Editing a minibinder against a NUDIX hydrolase

The target is a NUDIX family hydrolase from Bacillota.

Target sequence: MEEMDSKNFEEKTMKRNELFHGNIIDFVVDDVSLPNGKMATRELVFHHGAVAIMAVDDQERMVFVWQFRKPLEKMTLEIPAGKIDPGEEQTPERTAKRELEEETDFQADHWEEVVGMYSTPGFSNEFLTIYWAEQLHKAKHPLAADDDEFLSVVALTLAEAKNEIAKGTICDAKTIYAVTYWELRMLKGR

Starting binder: SRRRIFMSAPDHRELRDLLREYAPDERSEHEAFVALMREAQRDGMSGAELIEAARRVLRRRFGR

Modelled complex:
């Protein structure tokens, strides 16, 4: 039986064709050699990572934002989220606190890291860290919002959020995860 | 000084349904939403004011 060493599965980059350097992503096409010696191409997107926040108020409602998603060409209902700025990869909780305030005008006194996940590892290295935040209060001096970002904020009960999933208004992976995690947490008596 | 627009769950559902009823497609729905949010942020609107403004915006854009 051949050894299950990870090197037996490795695809070695022979040439990296850098097609786009953007503010948010780098897009490349790699020529790779496969473990069987054949050549292939891989279309890859590199990303600095992101955070998302499950923010729950003292009335057992979670905070969502209703915003336009250009790749989907439609409005979606999502938990607050934001990109990690270059140089901040080691402090994702700081980014999460900033993004919660920027998107919702809320601050929170209690924070827990829930999970880290790769969003779409088939072509991107985007790593998403999801936080739980509670003991919410409005920021006294809210951070300035970007004038070209238009969204509204709504707090929903678990039942209401599950209904939004059923209707397809909540349709992204991190938010579906968040509602499912929230339901599990409530069943455990948290 | 600019503040986020907060909506109750009932008001959010009413706004969503109203936009979907009047807008012929999702692009038009989004454009009406942007127009509404710009107006609401400027004037500090809430709840019922948002729904009434949405009716004005939709009538202006889609002729009802």
């Amino acid at each position: 039986m051949e050894e299950m060493d990870s090197k037996n599965f490795e695809e070695k980059t022979m040439k990296r064709n850098e097609l786009f350097h953007g503010n948010i992503i780098d897009f490349v096409v790699d020529d790779v050699s496969l473990p069987n010696g054949k050549m292939a191409t891989r279309e890859l997107v590199f990303h600095h990572g992101a955070v998302a926040i499950m923010a729950v108020d003292d009335q057992e409602r979670m905070v969502f934002v209703w915003q336009f998603r250009k790749p989907l060409e439609k409005m979606t209902l999502e938990i607050p989220a934001g990109k990690i700025d270059p140089g901040e990869e080691q402090t994702p909780e700081r980014t999460a606190k900033r993004e919660l305030e920027e998107e919702t005008d809320f601050q929170a006194d209690h924070w827990e890291e829930v999970v880290g996940m790769y969003s779409t590892p088939g072509f991107s290295n985007e790593f998403l860290t999801i936080y739980w935040a509670e003991q919410l209060h409005k920021a006294k001096h809210p951070l300035a919002a970007d004038d070209d970002e238009f969204l509204s904020v709504v707090a929903l009960t678990l039942a209401e959020a599950k209904n939004e999933i059923a209707k397809g208004t909540i349709c992204d992976a991190k938010t579906i995860y968040a509602v499912t995690y929230w339901e599990l947490r409530m069943l455990k008596g948290r | 000084s600019r503040r986020r627009i907060f909506m109750s769950a009932p008001d959010h559902r009413e706004l969503r349904d109203l936009l979907r009823e009047y807008a012929p497609d999702e692009r038009s729905e989004h454009e009406a939403f942007v127009a509404l949010m710009r107006e609401a942020q400027r004037d500090g609107m809430s709840g019922a004011e948002l729904i009434e403004a949405a009716r004005r915006v939709l009538r202006r854009r889609f002729g009802r």

All structures and binding outcomes here are computed predictions, not measurements.

Round 1 applies His12Phe to the starting binder, whose His12, in the first helix, rests against target Trp66 and Val154. Once this edit is in the sequence, affinity is predicted to be higher. Phe12 keeps both partners and adds target Leu77 and Glu164, so a larger, nonpolar ring probably fills this mostly hydrophobic patch better. The variant becomes the template, the best design so far, on which further edits are made.

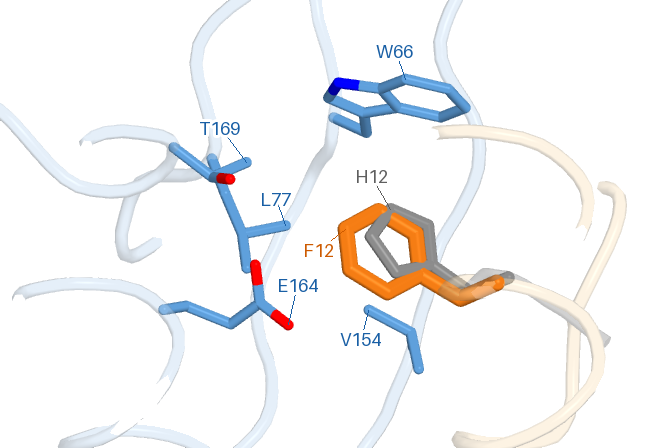
His12Phe, with the old side chain gray, the new one orange, and target Trp66, Leu77, Val154, Glu164 and Thr169 blue. These views use one predicted model apiece and draw its polar contacts as dashes; some don't hold up in repeat predictions, and the text doesn't count them.

Round 2 tries Leu19Ile/Phe33Gln. Binder Leu19 touches target Trp66, while Phe33, in the binder's second helix, lies against target Trp66, Met75 and Leu151. When the pair is applied, modelled binding weakens, and the template stays. Ile19 still reaches Trp66, whereas Gln33 hydrogen-bonds to the Met75 backbone but leaves Trp66 and Leu151. Lost aromatic packing is a plausible cause, though neither edit is tested alone.

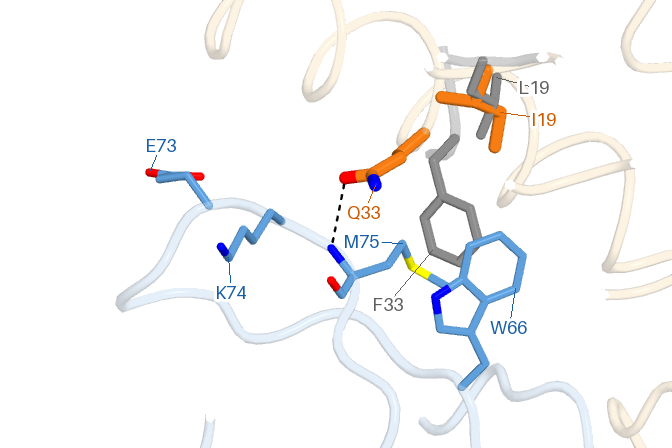
Leu19Ile/Phe33Gln near target Trp66, Glu73, Lys74 and Met75, with the old binder laid onto the new pose.

Round 3 makes Ser8Thr at a loop residue that only grazes target Val154. The binder ends up with about the same predicted affinity, and the edit is not kept. Threonine also just brushes Val154, which may explain why its extra methyl matters little.

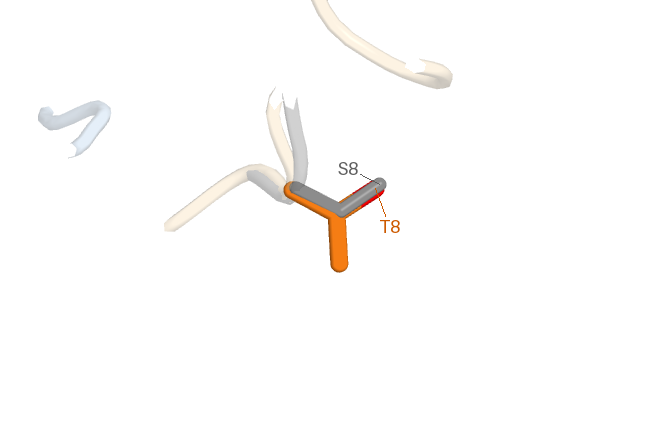
Ser8Thr, with no target residue near enough to draw.

Round 4 tests Met7Thr/Arg16Ala. Met7, in the binder's strand, pairs its backbone with target Val153 and touches target Trp66. Binder Arg16 also touches Trp66 and forms a salt bridge with target Glu164. Should these edits be adopted, the target is expected to be held far more weakly, so both are dropped. No reliable bound arrangement emerges. The shorter side chains may uncover Trp66, and alanine cannot form the salt bridge.

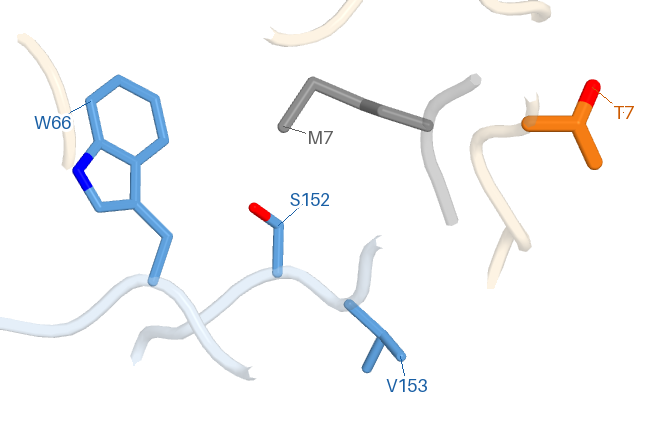
Met7Thr laid onto the template's pose, near target Trp66, Ser152 and Val153.

Round 5 introduces Phe6Ile/Phe12Ile. Binder Phe6 extends from the strand to target Phe106, Lys138 and Val153, and binder Phe12 occupies the patch beside target Trp66. With the template as the baseline, the pair sharply lowers predicted affinity and is discarded. The binder cannot be placed with confidence; perhaps branched isoleucine replaces a flat ring poorly at one or both sites.

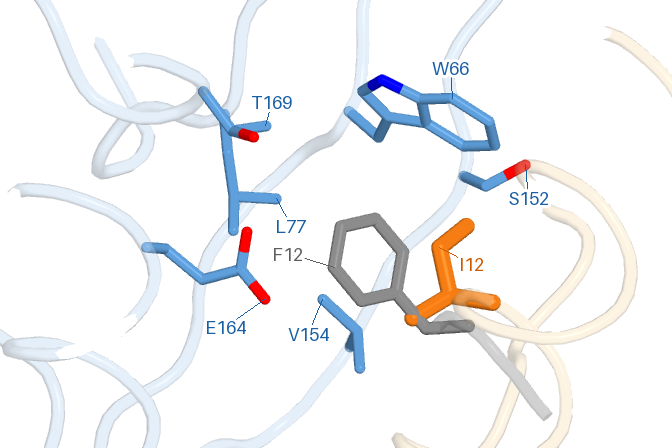
Phe12Ile amid target Trp66, Leu77, Val154 and Glu164.

Round 6 makes Ala9Gly/Glu52Ala. Ala9 begins the binder's first helix and skims target Val154, Ala155, Leu156 and Glu160, while Glu52, in its third helix, has no steady target contact. The binder bearing both edits is predicted to outperform the template, and replaces it. Gly9 forms a backbone hydrogen bond with Ala155, and binder Met7 gains contact with Val154. Removing the methyl may let the backbones approach, although a contribution from Glu52Ala cannot be excluded.

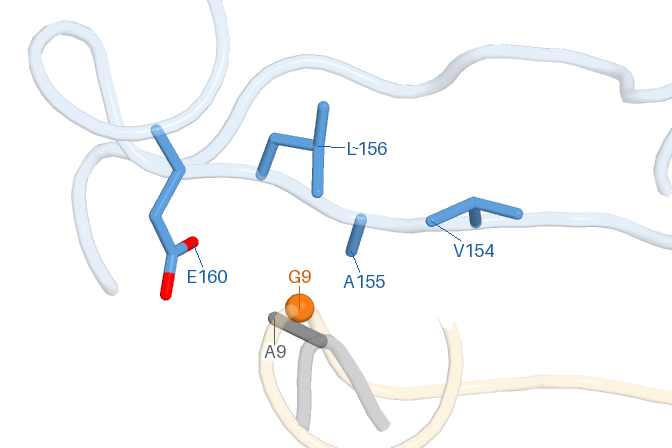
Ala9Gly beside target Val154, Ala155, Leu156 and Glu160.

Round 7 tries His30Phe in the second helix, where the histidine leans on target Phe68 and Met75. Once it is in the sequence, computed affinity is lower, so His30 stays. Phenylalanine keeps the same partners, and binder Ile5 loses its touch on target Ser152. These contacts do not clearly explain the decline.

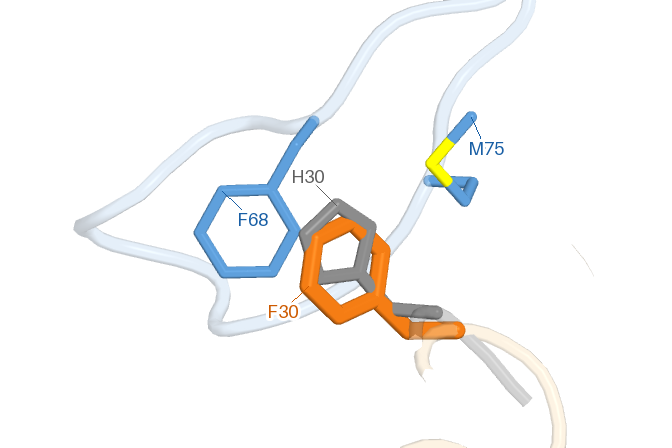
His30Phe beside target Phe68 and Met75.

Round 8 tests Gly9Ala/Phe12Tyr. Binder Gly9 bonds to the backbone of target Ala155, and binder Phe12 contacts target Trp66, Leu77, Val154 and Glu164. When both edits are applied, predicted binding weakens greatly, and neither is kept. With no dependable complex to inspect, one can only infer that the restored methyl crowds the backbone or the added hydroxyl fits the patch poorly.

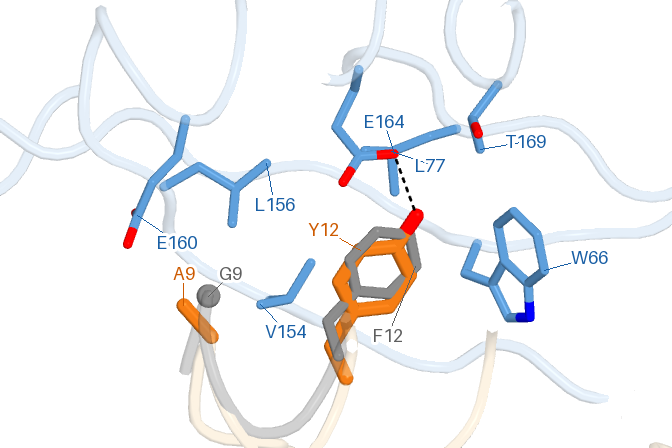
Gly9Ala/Phe12Tyr with target Trp66, Leu77, Val154, Leu156, Glu160 and Glu164.

Round 9 introduces Ile5Asp/Phe12Met, changing the same ring along with binder Ile5, a strand residue that touches target Ser152 and pairs with target Val153. This variant ends up binding far worse in the prediction and is set aside. Its placement is uncertain. Aspartate generally suits strands poorly and methionine lacks a rigid face, so either could be responsible.

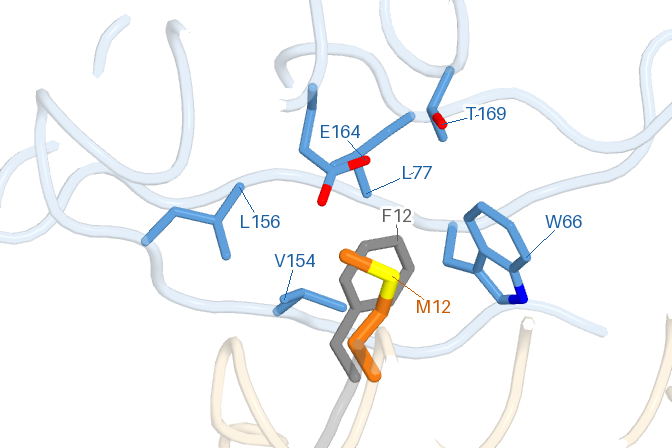
Phe12Met among target Trp66, Leu77, Val154 and Glu164.

Round 10 tries Arg2Asn/Phe12Met, again replacing the ring beside target Trp66. Binder Arg2, in the opening loop, forms a salt bridge with target Asp147. Should this pair be adopted, the modelled hold on the target will be far weaker, so the template stands. Again no trustworthy complex results. The shared Phe12Met is a suspect, but losing the salt bridge could also matter.

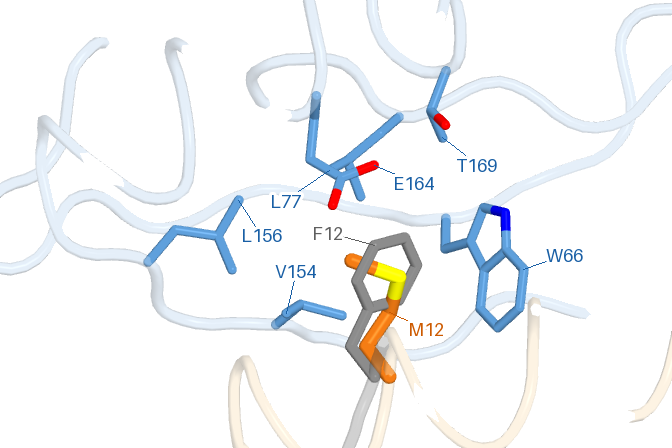
Phe12Met with target Trp66, Leu77, Val154, Leu156 and Thr169.

Round 11 makes Met7Ser alone. Binder Met7 now lies against target Trp66 and Val154, with backbone bonds to target Val153 and Ala155. Relative to the template, the edit greatly lowers predicted affinity and is rejected. The binder finds no settled position. Serine can make the same backbone bonds, which suggests that methionine's long nonpolar side chain is important.

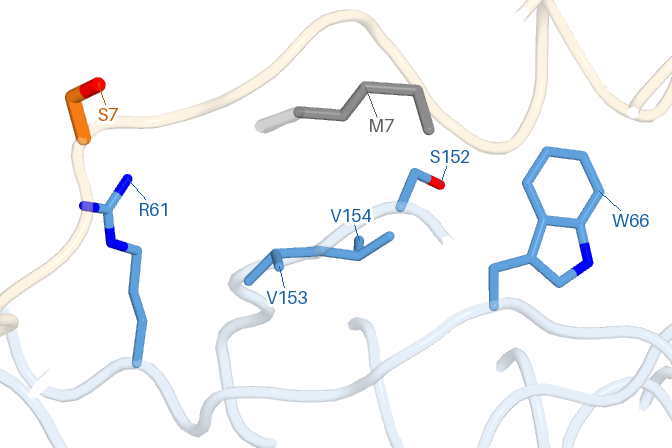
Met7Ser laid onto the template's pose, near target Trp66, Val153 and Val154.

Round 12 tests Met7Asp/Phe33Ile. Both original residues touch target Trp66, with the methionine also on target Val154 and the ring on target Met75. The binder bearing these edits is predicted to fall far short of the template, which remains. No convincing fit is found. A charge on this nonpolar surface is probably costly, and the share due to Phe33Ile is unknown.

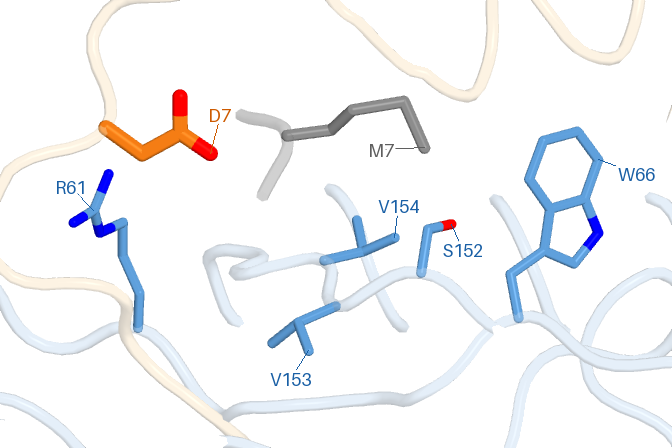
Met7Asp laid onto the template's pose, near target Arg61, Trp66 and Val154.

Round 13 introduces Phe6Tyr/Pro10Tyr. Binder Phe6 sits against target Thr104, Asp105, Phe106, Lys138 and Val153, while binder Pro10 hardly reaches target Glu160. Once both edits are in, expected affinity is lower, and they are dropped. Tyr6 hydrogen-bonds to Asp105 and the Thr104 backbone but packs against only Lys138 and Val153; Tyr10 stays peripheral. The new bonds may not repay the lost packing, though removing proline could also affect the helix start.

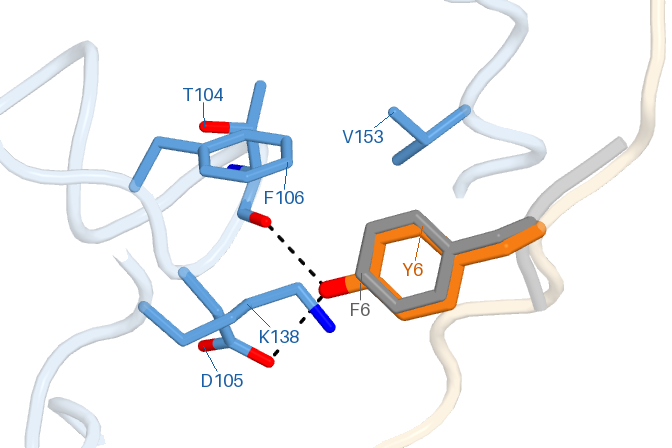
Phe6Tyr among target Thr104, Asp105, Phe106, Lys138 and Val153.

Round 14 tries Arg16Phe. The arginine lies along target Trp66 and Lys167 and pairs its charge with target Glu164. When the edit is applied, binding is predicted to weaken, so Arg16 stays. Phenylalanine retains only Trp66. Binder Arg13 picks up Glu164 and Lys167, apparently without making up the loss.

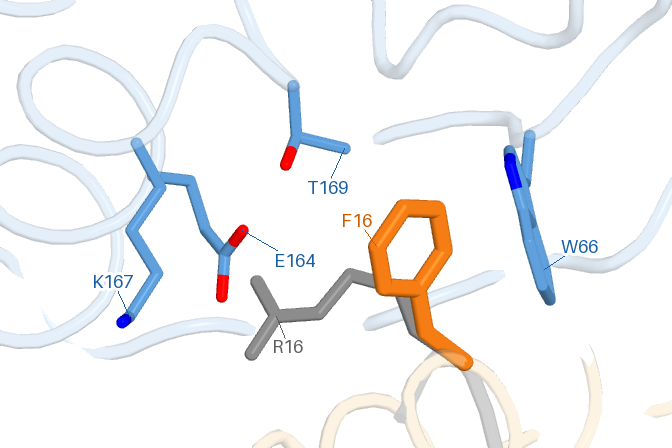
Arg16Phe near target Trp66, Glu164, Lys167 and Thr169.

Round 15 makes Met7Pro, at the residue that covers target Trp66 and Val154 and bonds to the target's strand. The binder ends up with far lower computed affinity, and the template is unchanged. Its bound geometry is unresolved, but proline lacks both methionine's reach and a backbone NH, so it probably disrupts packing and strand pairing together.

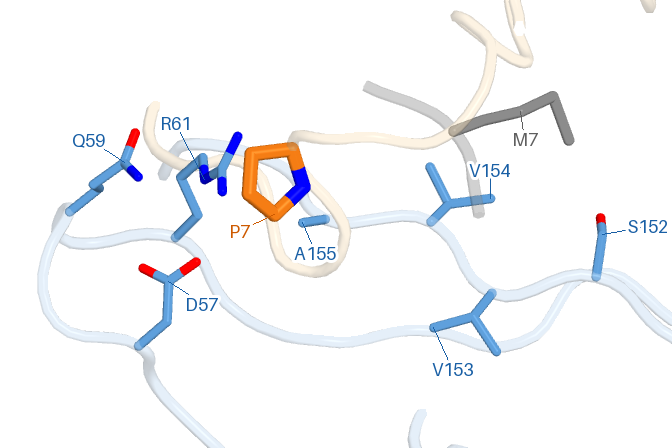
Met7Pro laid onto the template's pose, near target Ser152, Val153, Val154 and Ala155.

Round 16 tests Ile5Val/Phe33Tyr. Binder Ile5 touches target Ser152 and pairs with target Val153, and binder Phe33 rests on target Trp66 and Met75. Should these edits be adopted, the target is predicted to be held far more tightly, and both are kept. Val5 preserves the isoleucine's contacts. Tyr33 keeps the ring's partners, adds target Phe150, and hydrogen-bonds to the Trp66 backbone and to both backbone and side chain of Ser152. Meanwhile binder Arg2 trades its salt bridge for a bond to the backbone of target Glu149. Adding hydrogen bonds while keeping the packing is a likely explanation, although the two edits are not separated.

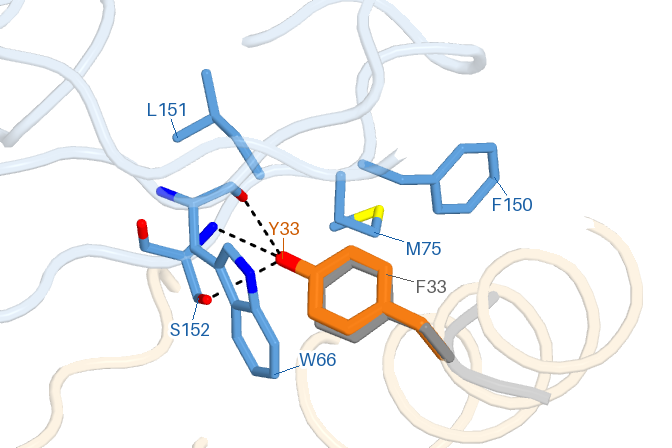
Phe33Tyr among target Trp66, Met75, Phe150, Leu151 and Ser152.

The best design overall carries Ile5Val/Ala9Gly/His12Phe/Phe33Tyr/Glu52Ala and is predicted to bind far better than the starting binder.

Final binder: SRRRVFMSGPDFRELRDLLREYAPDERSEHEAYVALMREAQRDGMSGAELIAAARRVLRRRFGR

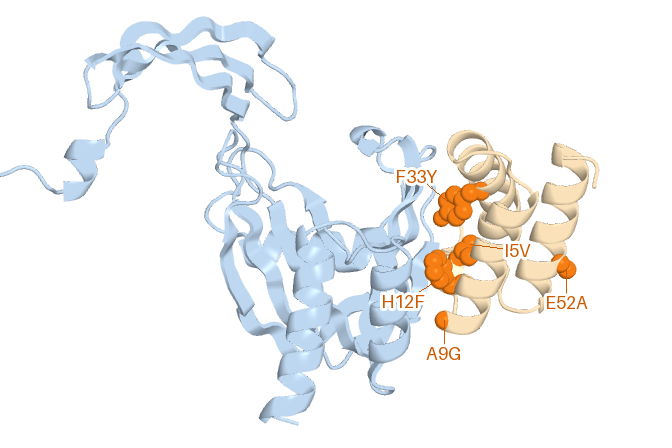
The final complex, with the target pale blue, the binder pale orange and the changed side chains as orange spheres.

The predictions favor a binder that pairs a strand with target Val153 and Ala155 and surrounds target Trp66 with large side chains. On the binder, that means phenylalanine at 6, a long nonpolar methionine at 7, phenylalanine at 12, and arginine at 16 to reach target Glu164. Histidine is preferred to phenylalanine at 30. Valine at 5, glycine at 9 and a hydrogen-bonding tyrosine at 33 are also favored, though each is supported only by paired edits. The predictions discourage short polar residues or proline at 7 and loss of the charge at 16. Less certainly, they also discourage replacing Phe12, or gaining hydrogen bonds at 6 or 33 at the expense of ring packing.